A binder for this site had to cover exposed nonpolar side chains while accommodating the charges around them. On the target, the UPF0102 protein C0J27_02905 from Candidatus Babeliales, a helix presented valine and isoleucine, a loop added two phenylalanines, and lysines and a glutamate lay alongside. All structures and binding outcomes described here came from computational prediction, not measurement.

Target sequence: MNNRSFGDAGEQFVVQYLQKNGFAVKAVNYRKFFGEIDIIACKKELYVFVEVKTRKSVTMPMGQLISRPKQQKIIKTAQTFIVEQKLQDYVYRFDVALVSVDGTGFCLEYIENAFTKPEHAYANNSY

Starting design, a 64-residue minibinder: MKTRWEVAFEAVKLMEEVHKVKDEKLRKEMYELLDKFLEAVFDDPPDEEDYKLLEEVKEKFENQ

The predicted pose of the binder on its target:
């Protein structure tokens, strides 16, 4: 039984969006024991690590998109991918894709640079 | 002498097999090793103790 069933369609919608915008999708559902990333894509020297969220209503506050602990897991997982694939010469960005489902299809709000890695692990905003 | 990228790569490769590790103390050491060498690549360079930790963890994994 495939455990990826719920939300797969929303993720594929985001994959198509990225491809239409010139990105090559490098991985979907990239998982490590300490975290996971929904979509990894590349365009020229830019790698984007995308978290896909299903939005059931328009009331979700922007400041609650990804908790700080979840951001840290995504960052560690992305850094692992970067090391694993030997991507020393690339720049990186963390994006969020908010997917809404209406009766006939998907709507997407794509947020570039939704969060960043602190320049040092103990930046004030991590308090 | 291994570069910090080469050492981080070894830590990443070791973590691919963490599911085979039954000893909880060793699993924790493997997670700490990964954190150390990711930090070394993206933040601070590793020191001599970090390299020793890598070799100790590799030996423990190979001997289990």

Trial 1 made E39D in the binder's second helix, where Glu39 had no lasting target contact. The model indicated essentially unaltered binding, and the mutation was not kept. Asp39 only grazed target Gln79. Binder Glu16 gained a salt bridge to target Lys32 while binder Leu34 left target Phe34, changes that may have offset each other.

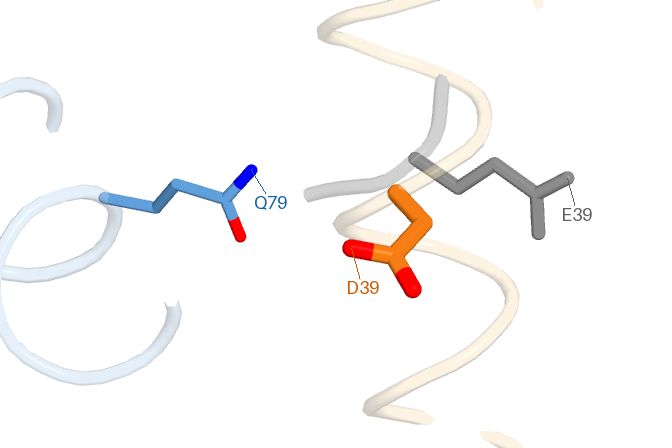
E39D beside target Gln79, with the old side chain gray, the new one orange and target residues blue. These views use one predicted model apiece and draw its polar contacts as dashes; the text counts only contacts that most of the models share.

Trial 2, M15D, replaced a first-helix methionine resting against target Phe34. The binder's predicted hold loosened. No reliable pose emerged, plausibly because a short, charged aspartate made a poor partner for an aromatic ring.

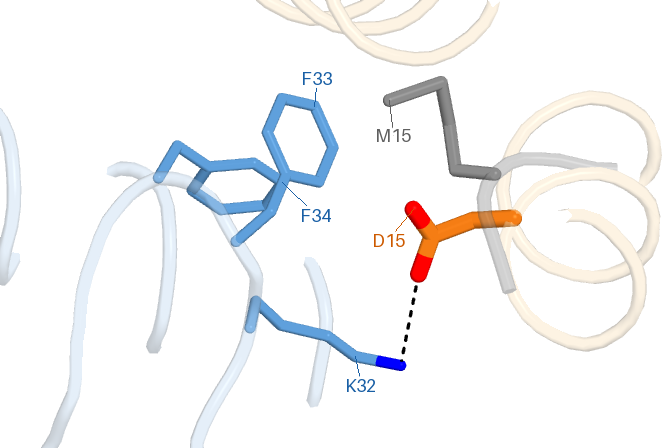
M15D with target Lys32, Phe33 and Phe34.

Trial 3 introduced A8P where the first helix met target Val83. The variant was predicted to bind less favorably than the current lead and could not be placed with confidence. Proline lacks a backbone amide hydrogen and probably disturbed the helix.

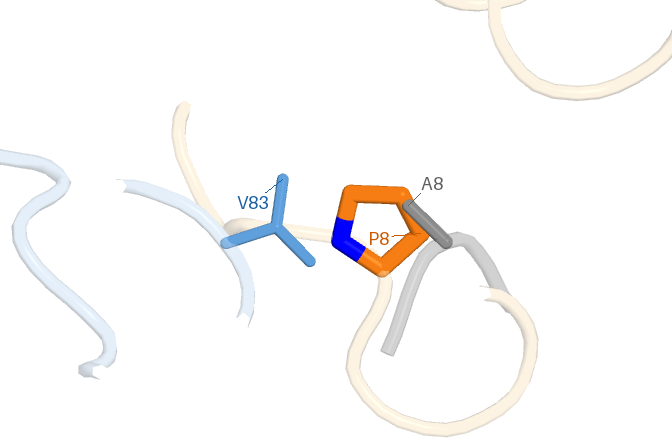
A8P laid onto the earlier design's pose, beside target Val83.

Trial 4 combined V12N and L38Q. Binder Val12 had touched target Thr80 and Val83, and binder Leu38 target Gln79. Recognition was predicted to deteriorate, and the pose became uncertain. Burying polar amides was probably costly, though this trial could not separate their effects.

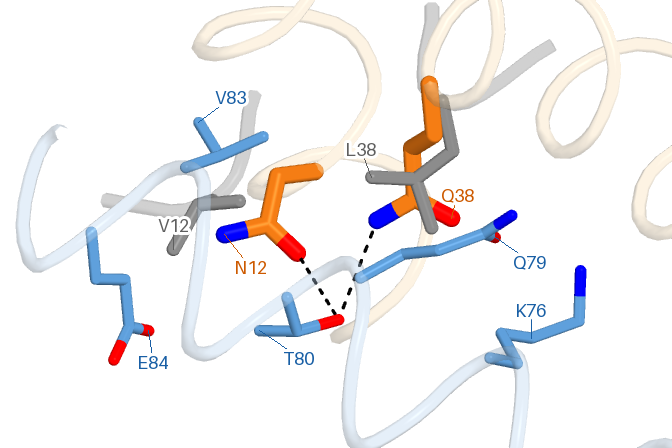
V12N and L38Q with target Gln79, Thr80 and Val83.

Trial 5, F42S, exchanged a second-helix ring that lay against target Gln79, Ile82, Val83 and Tyr92. The model reported impaired binding, without a dependable pose. Serine was presumably too small and polar to cover this patch.

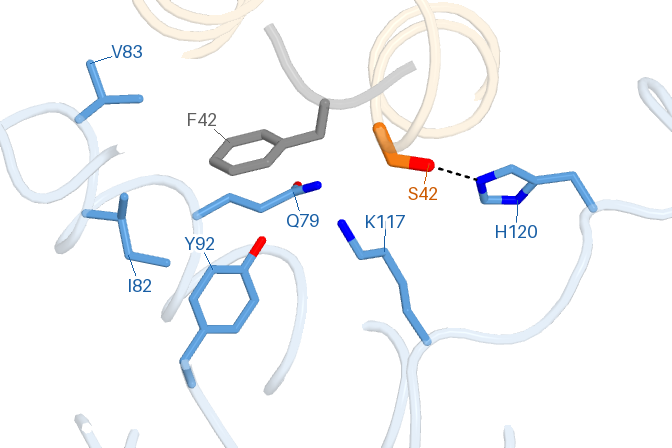
F42S with target Gln79, Ile82, Val83 and Tyr92.

Trial 6 paired V18I and L34Y, at positions touching target Phe33 and Phe34, respectively. The modelled hold was about the same, so the starting design remained the current lead. Binder Tyr34 kept target Phe34, reached Lys76 and hydrogen-bonded to Thr80. Losses may have cancelled that gain: binder Ile18 only brushed target Phe33, and binder Phe9 and Met15 lost target Val83 and Phe34, respectively.

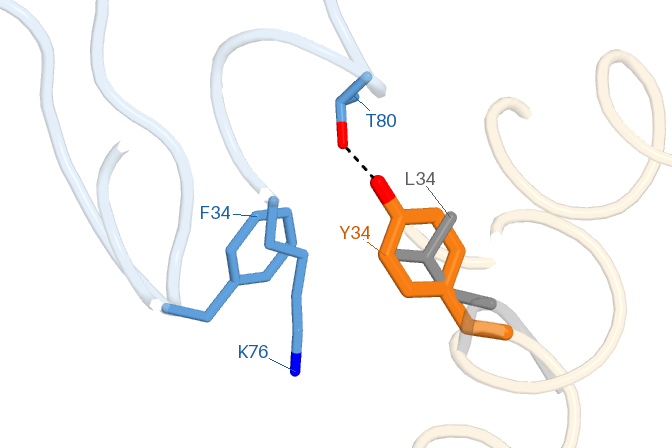
L34Y with target Phe34, Lys76 and Thr80.

Trial 7 joined F9Y with E39D. Binder Phe9, in the first helix, had contacted target Val83, Glu84 and Lys86, while binder Glu39 had no regular partner. The variant was predicted to bind more favorably and became the current lead, carrying both mutations forward.

Tyr9 retained target Val83 and Glu84, and Asp39 skimmed target Gln79. Binder Met15 reached target Lys76 and binder Glu16 bridged to target Lys32, while binder Trp5, Leu34 and Leu38 lost packing against target Ile82, Phe34 and Gln79, respectively. Since E39D alone had been neutral, the tyrosine probably mattered, by itself or with the aspartate. Its hydroxyl may have suited the polar edge of the site.

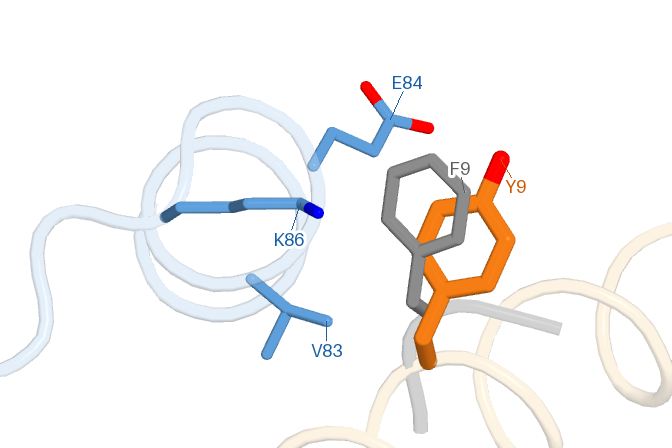
F9Y with target Val83, Glu84 and Lys86.

Trial 8 tested V12N alone, replacing a valine seated against target Thr80, Val83 and Glu84. Predicted recognition deteriorated sharply, leaving no credible pose. Asparagine probably could not recover the hydrogen bonds it gave up on leaving water.

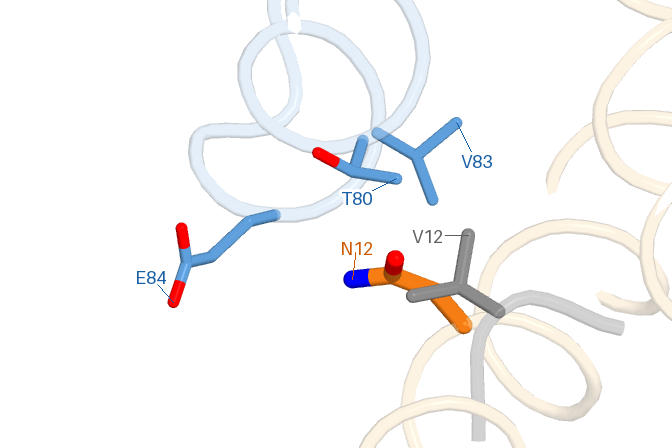
V12N with target Thr80, Val83 and Glu84.

Trial 9 made W5T and A40Y. Binder Trp5 had leaned on target Val83 and Gln88, whereas binder Ala40 had no persistent contact. The model returned severely impaired binding and an unresolved pose. Losing the broad indole surface, adding bulk to the second helix, or both could have been responsible.

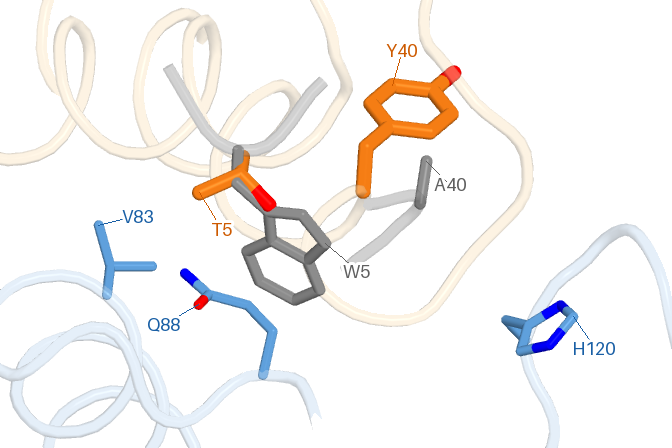
W5T and A40Y with target Val83, Gln88 and His120.

Trial 10, D39W, changed the aspartate that lightly touched target Gln79. The computed hold weakened, and the binder's placement was unreliable. A bulky, neutral ring may have suited the nearby target lysines less well than either acidic residue.

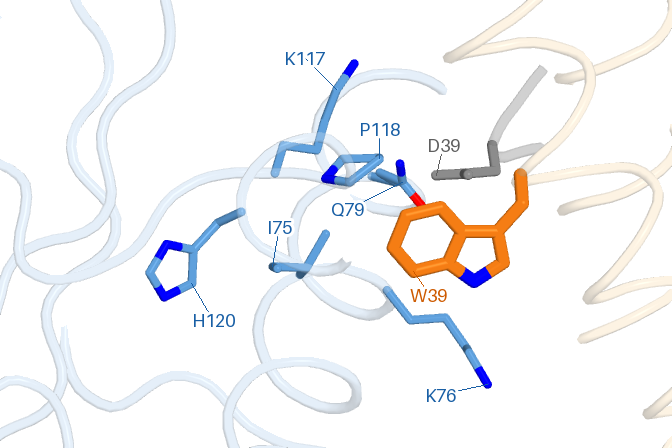
D39W with target Lys76, Gln79, Lys117 and His120.

Trial 11 applied F42M to the ring then contacting target Gln79, Ile82 and Val83. The variant was computed to bind less favorably than the current lead. Met42 kept target Gln79 and Val83 but lost Ile82, suggesting that shape mattered as well as hydrophobicity.

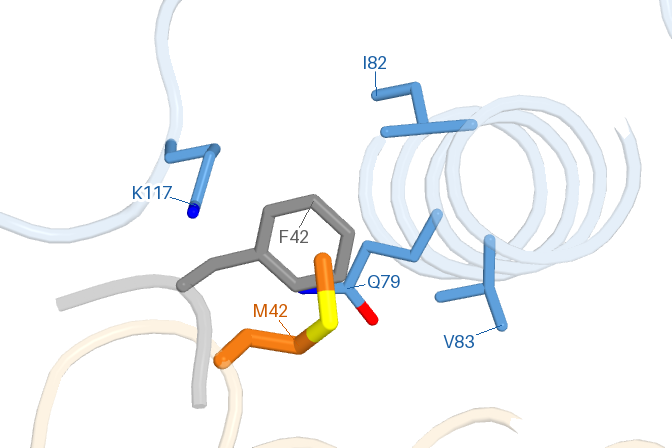
F42M with target Gln79, Ile82 and Val83.

Trial 12, A8K, revisited the alanine facing target Val83. Recognition was predicted to worsen, with no convincing pose. A long, charged side chain probably fitted poorly where a methyl group had met the valine.

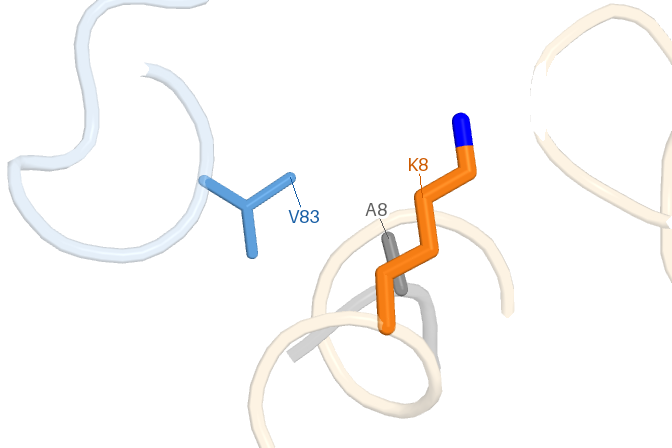
A8K beside target Val83.

Trial 13 made P45A at a binder loop position with no sustained target contact. The model indicated greatly improved binding, and this variant became the current lead. Ala45 also lacked a partner, but binder Phe42 regained target Tyr92. A freer loop may have let the ring settle, although the contacts did not readily explain so large a gain.

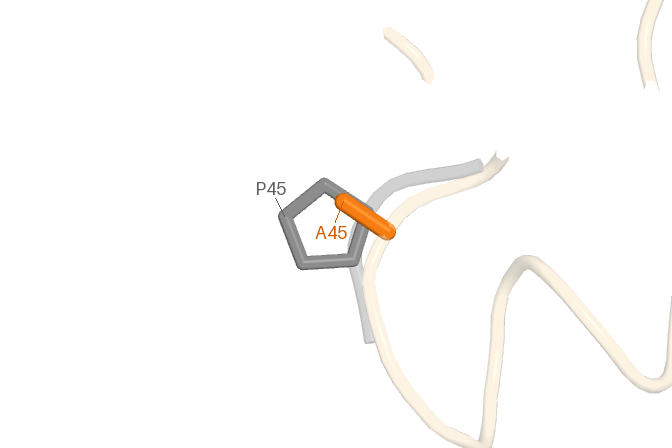
P45A, with no target residue close enough to be drawn.

Trial 14, L38A, shortened a second-helix leucine in only glancing contact with target Gln79, Thr80 and Val83. The predicted hold loosened drastically, and no trustworthy pose remained. Such light contacts hardly accounted for the loss; the leucine may have filled space at the interface or braced the binder's helices.

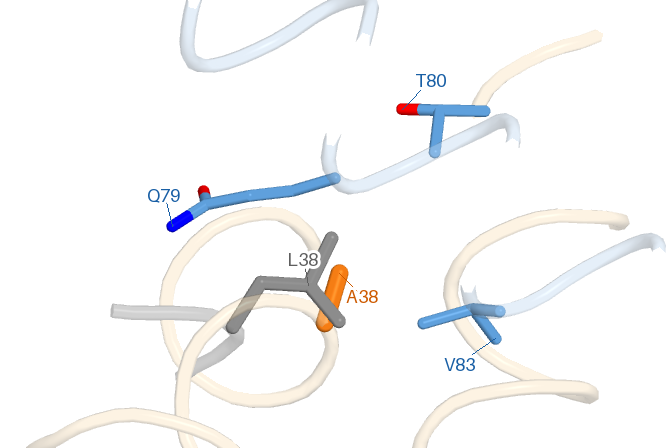
L38A with target Gln79, Thr80 and Val83.

Trial 15 introduced D35S at a second-helix aspartate that lay against target Lys76 and formed a salt bridge with it. In simulations the variant was predicted to bind more favorably, and it became the current lead. Ser35 stayed against that lysine and hydrogen-bonded to it, including through the backbone. The smaller residue may have allowed a closer fit at a lower cost in shedding water.

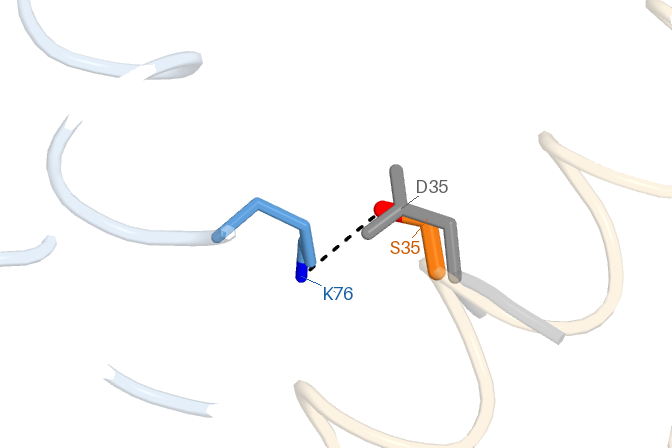
D35S beside target Lys76.

Trial 16 combined W5L and D47S. Binder Trp5 had covered target Val83 and Gln88, while binder Asp47 sat in a loop without a stable target partner. Predicted recognition deteriorated greatly. Leu5 retained only target Gln88, Ser47 remained unengaged, and binder Tyr9 and Met15 lost target Glu84 and Thr80, respectively. Poorer first-helix packing was a plausible cause, but neither mutation was tested alone.

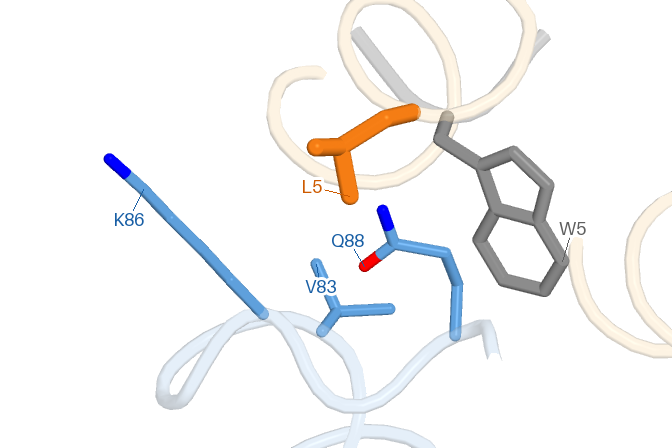
W5L with target Val83, Lys86 and Gln88.

Trial 17, F42Y, added a hydroxyl to the ring touching target Gln79, Ile82, Val83 and Tyr92. The model reported strongly impaired binding. Binder Tyr42 hydrogen-bonded to the backbone of target Gln79 but lost target Tyr92. Binder Asp39 also lost its hydrogen bond to target Gln79, and binder Asp43 its packing against target His120. Accommodating the hydroxyl apparently cost more than the new bond returned.

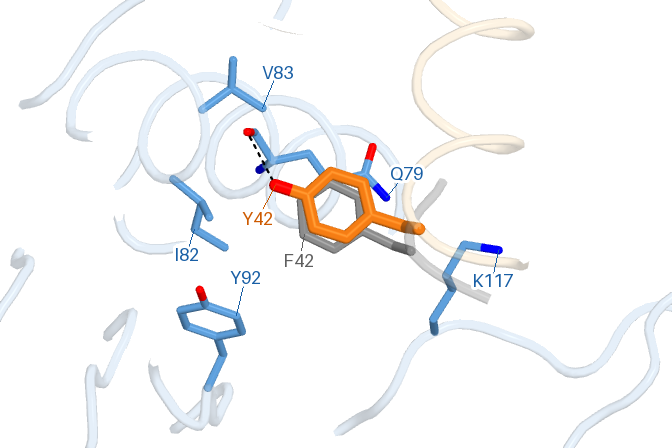
F42Y with target Gln79, Ile82, Val83 and Tyr92.

The best design overall came from trial 15 and carried F9Y, D35S, E39D and P45A. It was predicted to bind far better than the start, with a confidently modelled interface.

Its sequence: MKTRWEVAYEAVKLMEEVHKVKDEKLRKEMYELLSKFLDAVFDDAPDEEDYKLLEEVKEKFENQ

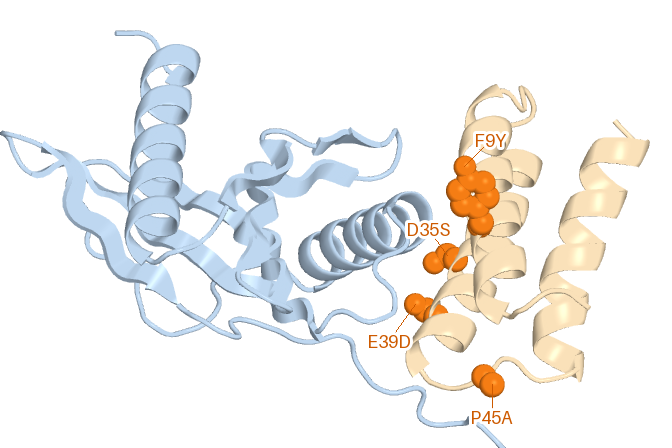
The whole final complex, with the target pale blue, the binder pale orange and side chains that differ from the start as orange spheres.

The predictions favored nonpolar cover around target Val83, supplied by a small alanine at binder position 8, valine at 12 and phenylalanine at 42, where serine, methionine and tyrosine all fell short. Binder Leu38 mattered despite its sparse contacts. Binder Trp5 also appeared worth keeping, though it was only changed alongside other mutations. Toward target Phe34, binder position 15 did better with methionine than with aspartate.

Around that center, the favored design placed binder Tyr9 by target Glu84 and a small hydrogen-bonding Ser35 at target Lys76. Binder Asp39 bridged to target Lys76 and Lys117, binder Asp43 engaged target Lys117 and His120, and alanine was preferred to proline at binder loop position 45. The predictions argued against proline or lysine at binder position 8, tryptophan at 39, and polar replacements in the nonpolar center, even when they added a hydrogen bond.